# A minibinder for an N-acetyltransferase domain from Zhouia

The target was an N-acetyltransferase domain-containing protein from Zhouia.

Target sequence: MRFLTVLHLNEKEKLQLIELWNEVYPDILQFKSTYEFDKYLSKLKDVRHTLLFDDANDIKGWFADFLRNDERWFVMMVSSDLQGQGYGSSFLNEAKKHFDSLSGWVICEHEYTKKNGKPYKPPVEFYEKNDFMLYPEVIFETDVLKTVKMQWKKN

Starting minibinder: ESVAERARRYRDQLAREYGGAGSEYVAAFRREVRENLTPEERREFRREVRRRYRDAQREYPIPASAQ

Predicted starting complex, target first:
């Protein structure tokens, strides 16, 4: 397993990230094409991508950080077979070296299912263990999704 | 006091009790909001958050998801 930080994703990387996304996120959040993924990426300011590669050079994890509202925000995913092995914390620990805070949206609801029919497990306790605070009054809500803001701040 | 300020006050009070993290904290905050804000007041502060995070609210939001 190796980490690599890049400023731009190539087409192969985007295709693999869409597959990974559609594996690990709720089924209601699927990307159907690279066009949809590129549309999302085009809105991110000052973006950095950190990719986790296996020994076959397939993407098993992704951490993207970017500028939003004068804060460093991020999104992250780790493949189902690598979850619970510390890779999420490794992404966070590397990003914490470069920034005084990290902000993100977290799902707290247990009602969502993944593409394979298994429940999506809210990562609330994972982020608590990684020293994030929750701001449940800061809600990102759509017709199908509810998230709350979380933030880690350097002491 | 605005609705947003009241919601932050509830968050601050509950953060002292629950450590500001975890599923029980979120549930307690949601209960406090349900009991003390009208449906219209809840819609008002959600509109405020939507305006502040406009670039994320109408697109493909990506929650942080790793374990």

All structures and binding effects described here were predicted by computation, and none was measured.

## The second helix and the C-terminal tail

The first step combined F29N and R30F in the binder's second helix with A64E in its tail. If these replacements were made, the prediction ran, binding would be far worse. No reliable complex emerged. F29 had rested against target P136 and E137, R30 had formed a salt bridge with target E109, and A64 had nestled against target F74 and Y127. Putting a charge among those rings was plausibly costly, but its effect could not be separated from the others.

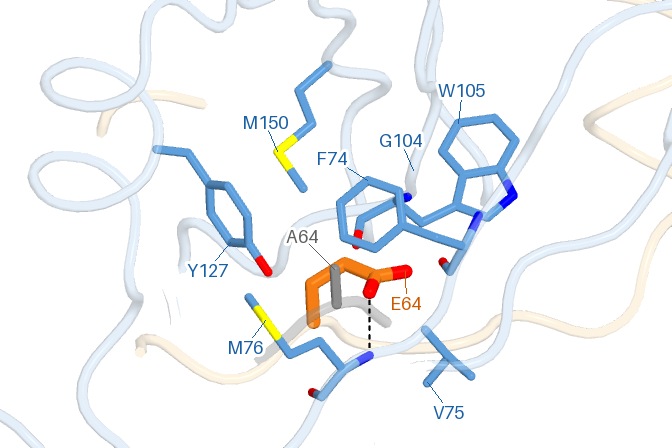
A64E near target F74, W105 and Y127, with the old side chain gray, the new one orange and target residues blue. Throughout, dashed lines are the polar contacts of just the one model drawn; a bond that most other predictions lack is treated as absent in the text.

Taken as a pair, Y25F and F29L gave a variant predicted to bind far less tightly than the parent sequence. The model could not place it with confidence. Binder Y25 had hydrogen-bonded to the backbone of target L134 and, with F29, covered target P136. Both replacements were nonpolar, so hydrophobicity alone seemed insufficient: the hydroxyl, the ring at position 29, or both may have mattered.

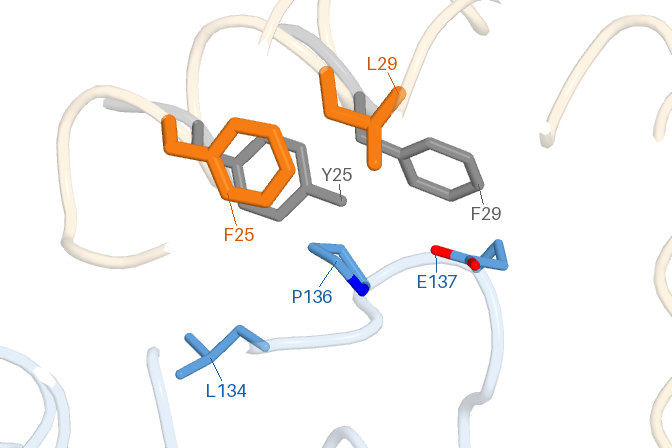
Y25F and F29L beside target L134, P136 and E137.

For R30N with Y60D, the computed verdict was probably no real difference in affinity. Binder N30 gave up the salt bridge to target E109 but also removed a positive charge near target K146, perhaps an even trade. In the tail, D60 lay against target Y40, whereas the tyrosine had touched target F31 and E36. The parent sequence was retained.

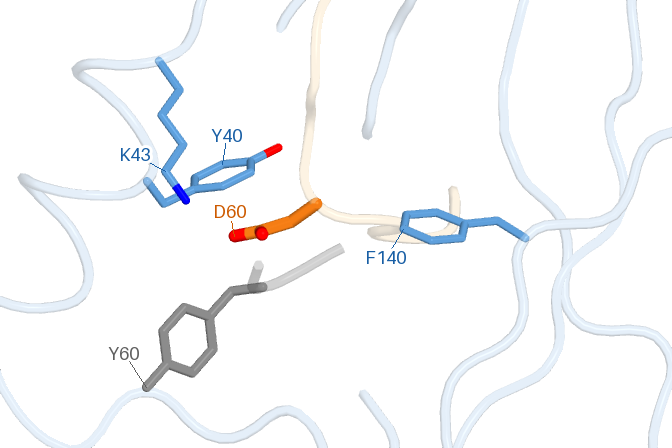
Y60D near target Y40, K43 and F140, with the old binder laid onto the new pose.

Owing to G20P and I62E together, the modelled complex strengthened, and this variant became the parent sequence. In the loop before the second helix, P20 kept the backbone hydrogen bond to target L134 and added contact with target E128 and M133. Binder I62 had occupied a largely aromatic site that included target W21, Y40 and V75. E62 still touched Y40 and V75, but also hydrogen-bonded to Y40 and formed a salt bridge with target R68. A stiffer loop and a well-paired charge could each have helped.

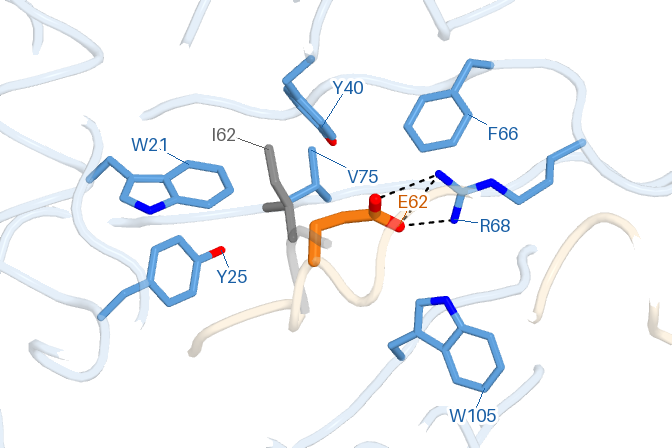
I62E among target W21, Y40, R68 and V75.

Judged by the prediction, F29H with Y60H was a large loss for binding. No dependable pose was found. Binder Y60 had by now settled against target W21 and Y40, and histidine offered a smaller, more polar ring both there and over target P136. Since position 60 had earlier tolerated aspartate, suspicion fell more on the loss of F29.

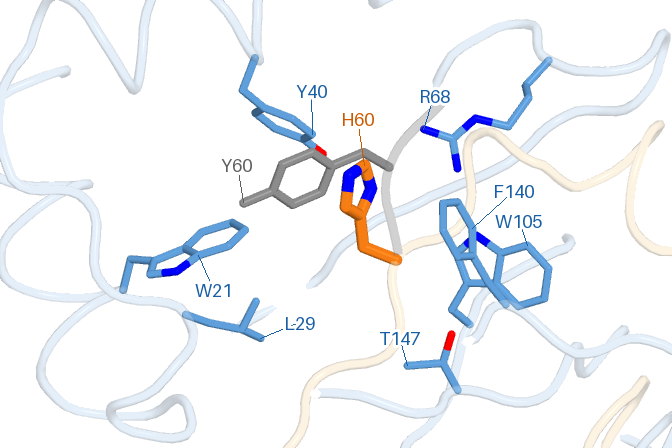
Y60H near target W21, Y40 and R68, with the variant laid onto the earlier design's pose.

If Y25K and P61G were introduced, the binder was expected to bind far worse. Its position on the target became uncertain. Lysine could not reproduce the flat ring of binder Y25 over target L134 and P136. Glycine removed the proline that had lain against target F140 and L145, and probably loosened the tail as well.

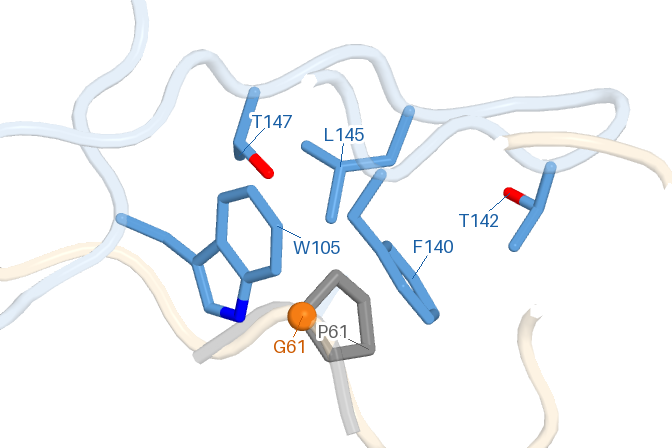
P61G near target W105, F140 and L145.

## The third helix and the tip of the tail

On its own, the double variant D55E and Q67L was predicted to bind far less tightly than the parent sequence. In the third helix, E55 kept a backbone hydrogen bond to target N69 and reached target K45 to form a salt bridge. At the binder's tip, L67 retained the backbone bond to target G84 but touched target P123 in place of F126. Losing the glutamine may have been the problem, although the contacts did not explain so large a decline.

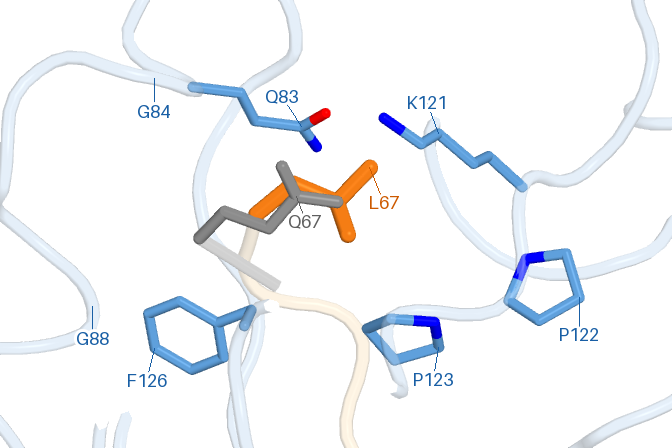
Q67L near target G84, P123 and F126.

The computed reading of A64P with A66G was a probable loss in affinity. Binder A64 had made a backbone hydrogen bond to target W105, and proline has no amide hydrogen to donate. P64 lay instead against target Y25, L29 and I107, while G66 hydrogen-bonded to target M76 and Y127. The tail had apparently slipped along its site, leaving the alanine's contacts with target F74 and Y127 behind.

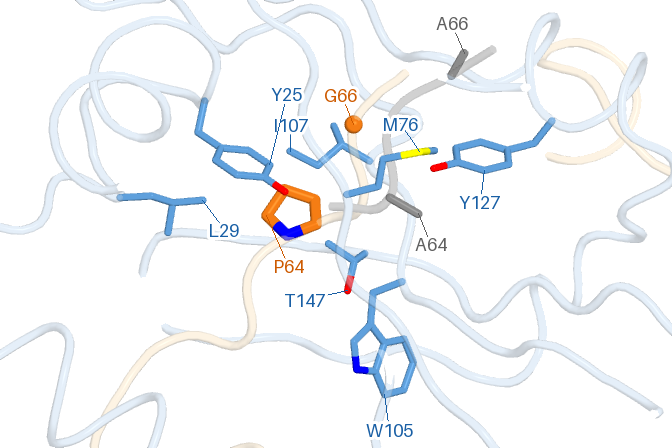
A64P and A66G near target Y25, M76, W105 and Y127, with the old binder laid onto the new pose.

With S23R, D55E and Q57Y, the predicted complex grew stronger, and all three were carried forward. In the second helix, R23 hydrogen-bonded to target H110, where serine had lacked a steady partner. E55 again paired with target K45. In the third helix, Y57 preserved the glutamine's hydrogen bond to the backbone of target I139 and added contact with target W105, V138, I139 and F140, a nonpolar surface suited to a ring. No replacement could be credited alone, but the result pointed to Q67L as the earlier liability.

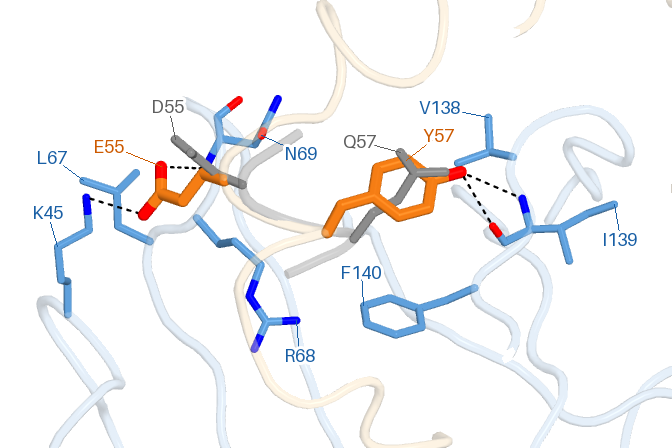
Q57Y and D55E with target K45, R68, N69, V138, I139 and F140.

As modelled, R54P with Q67R was a major setback for binding. Binder R54 had made a backbone hydrogen bond to target N69; proline lost it and may have distorted the third helix. Binder Q67 had bonded to the backbones of target G84 and K121 while lying against P123 and F126. Arginine gave up that arrangement and brought its positive charge close to that of target K121.

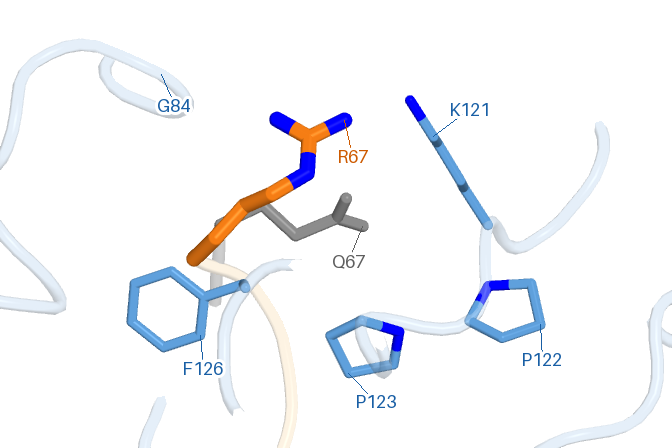
Q67R near target G84, K121, P123 and F126.

If P20M and A66R were made, far weaker binding was predicted. Binder M20 touched target E128, M133 and L134, but lost the backbone-to-backbone bond with L134. Binder A66 had fitted against target M76 and V78, whereas arginine lay toward P123 and F126, again near the like charge of K121. That corner of the target appeared inhospitable to long, positive side chains.

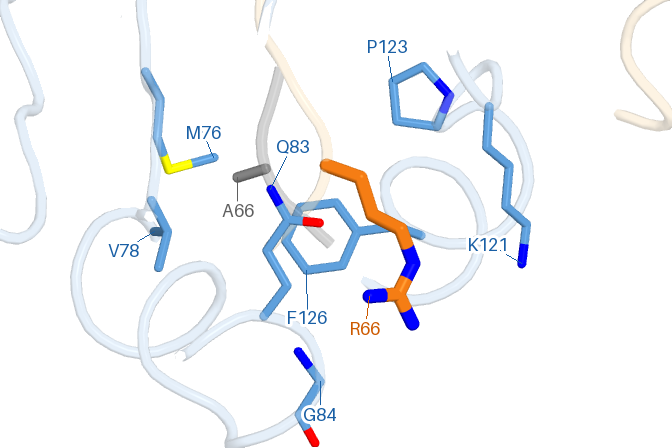
A66R near target M76, V78, K121, P123 and F126.

## The polar contacts along the interface

Considered by itself, the variant with R23M and E62A was expected to bind far less tightly than the parent sequence. It yielded no trustworthy complex. Methionine could not replace the hydrogen bond from binder R23 to target H110, and alanine removed the bonds from binder E62 to target Y40 and R68. Isoleucine had supported a complex at position 62, so alanine may have fallen short by neither filling the site nor pairing with its polar groups.

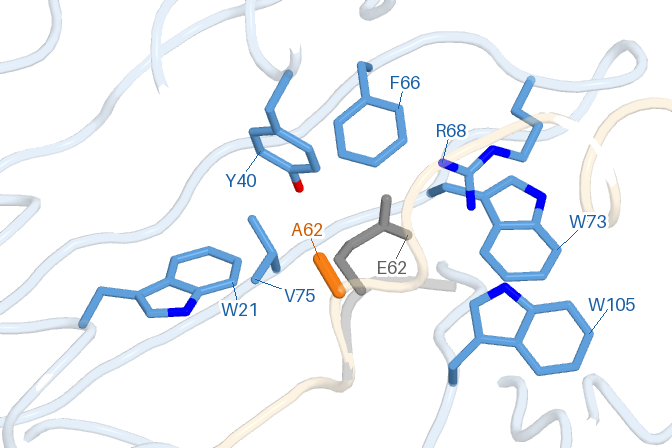
E62A near target W21, Y40, R68 and V75.

For R8L, A56Y and A66Q, the prediction read as a probable steep loss in affinity. In the first helix, L8 touched target E137, which arginine had only grazed. Binder Y56 spread well beyond the alanine's site at target R68 and W73, hydrogen-bonding to target E71 and K149, while binder Y53 lost its own hold on K149. Binder Q66 left target M76 and V78 for P123. The larger side chains may have disturbed an existing fit more than they added to it.

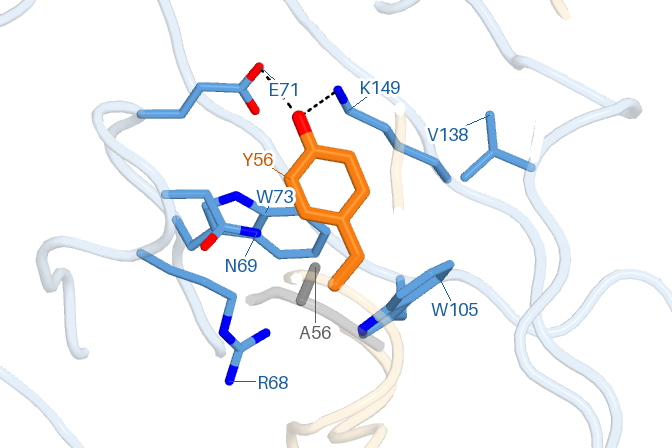
A56Y among target R68, E71, W73, W105 and K149.

Owing to P20A and E55Y, the computed complex weakened greatly. No pose could be assigned with confidence. Alanine relaxed the loop where binder P20 had met target M133 and L134. Tyrosine removed the charge with which binder E55 had paired with target K45, and put a bulky ring beside target R68 and N69. Either change could have been responsible.

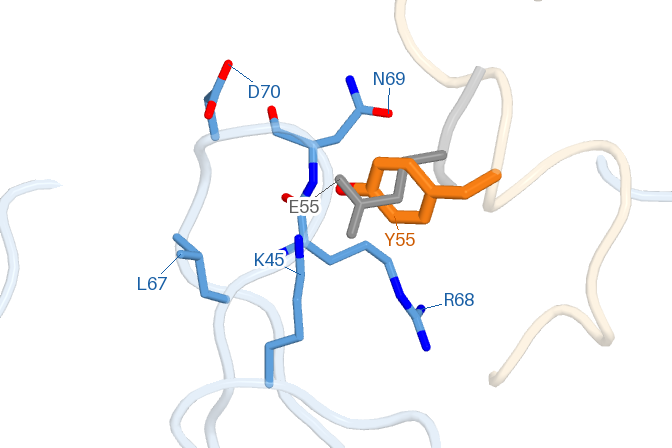
E55Y near target K45, R68 and N69, with the variant laid onto the earlier design's pose.

In the model's view, R11L with E59I was a severe loss for binding. The binder no longer docked convincingly. Its R11 had stretched along target M133, Y135 and P136 and formed a salt bridge with E137, while its E59 had lain against target R68. Both replacements put nonpolar groups where a charge had complemented the target's own, a plausible reason for the decline.

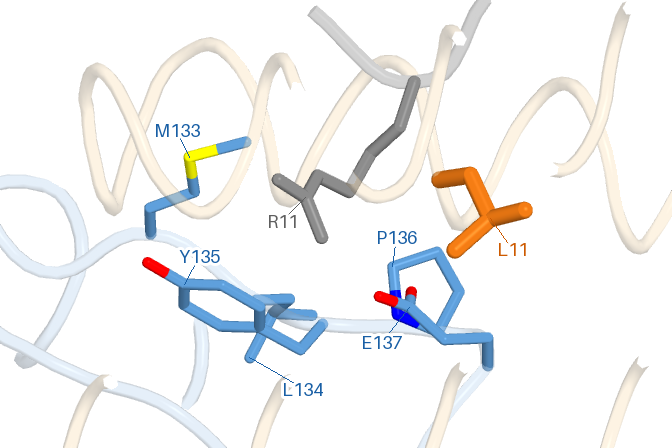
R11L near target M133, Y135 and E137, with the variant laid onto the earlier design's pose.

## The tail backbone and the helix flanks

If S65D and A66G were made, the binder was predicted to bind better, and this variant became the parent sequence. Binder D65 kept the serine's hydrogen bonds to target M76, Y120 and Y127, gained a backbone bond to target Y25, and rested against target Y120 and P123. G66 only brushed its surroundings, but its flexibility may have helped D65 settle. Its presence here also suggested that A64P had caused the earlier slip, although neither pair was separated.

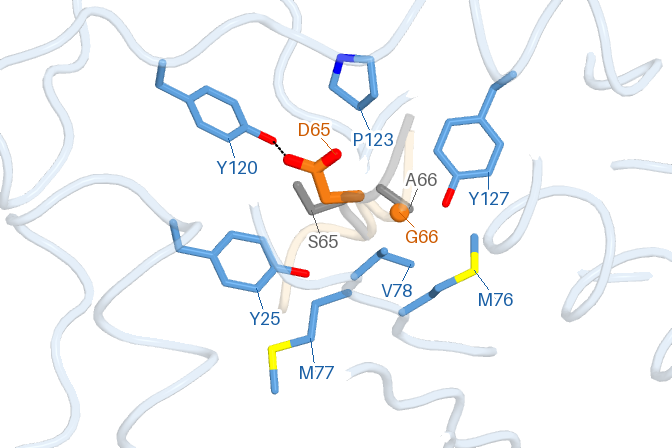
S65D and A66G among target Y25, M76, Y120, P123 and Y127.

Taken together, R30E and R54L gave a variant predicted to bind far less tightly than the parent sequence. No credible complex was obtained. Binder R30 had sat near target K146, so reversing its charge might have seemed favorable, and R54 had hardly touched target N69. These contacts did not explain the result. Repulsion from target E109, the partner of R30 in some earlier models, was one possibility.

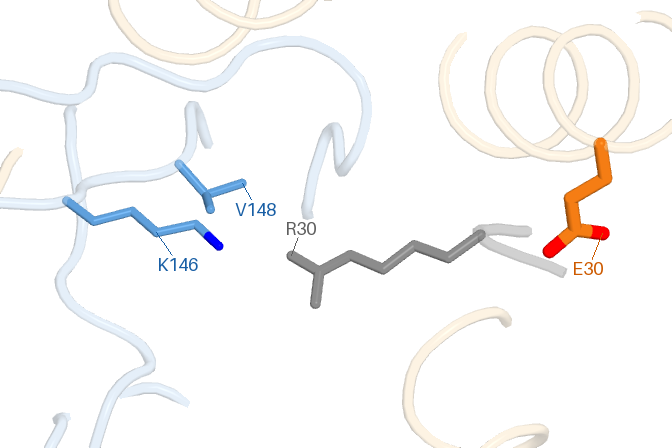
R30E near target K146 and V148, with the variant laid onto the earlier design's pose.

## What the target asked of a binder

The best design carried G20P, S23R, D55E, Q57Y, I62E, S65D and A66G. It was predicted to bind far better than the starting design, with a confidently modelled interface.

Final sequence: ESVAERARRYRDQLAREYGPAGREYVAAFRREVRENLTPEERREFRREVRRRYREAYREYPEPADGQ

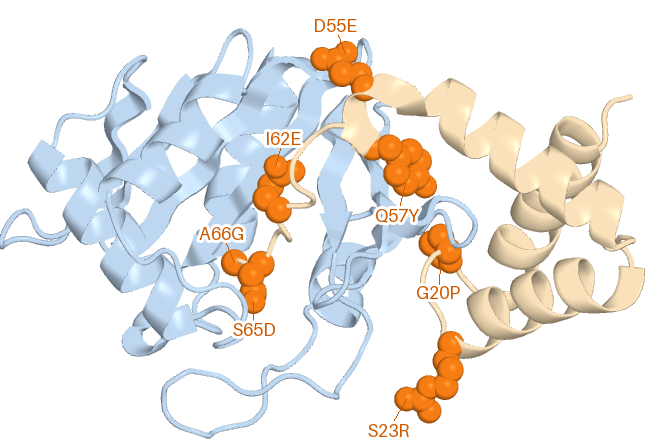
The whole final complex, with the target pale blue, the binder pale orange and side chains that differ from the start as orange spheres.

Because replacements always came in groups, the preferences at individual positions remained inferences. Along target residues 133 to 137, the predictions favored binder R11 for its salt bridge, proline at 20, and the aromatic rings of Y25 and F29. In the third helix they favored glutamate at 55 for target K45, a small alanine at 56, and tyrosines at 53 and 57 against target V138 and its surroundings.

The tail carried much of the interface. There the predictions favored proline at 61, glutamate at 62 for target Y40 and R68, alanine at 64 with its backbone free to bond to target W105, aspartate at 65 among the target's tyrosines, a very small residue at 66, and glutamine at 67. They argued against positive charge near target K121, bulk at binder positions 56 and 66, proline at 54 or 64, loss of Y25 or F29, and nonpolar replacements for charged residues that already had partners on the target.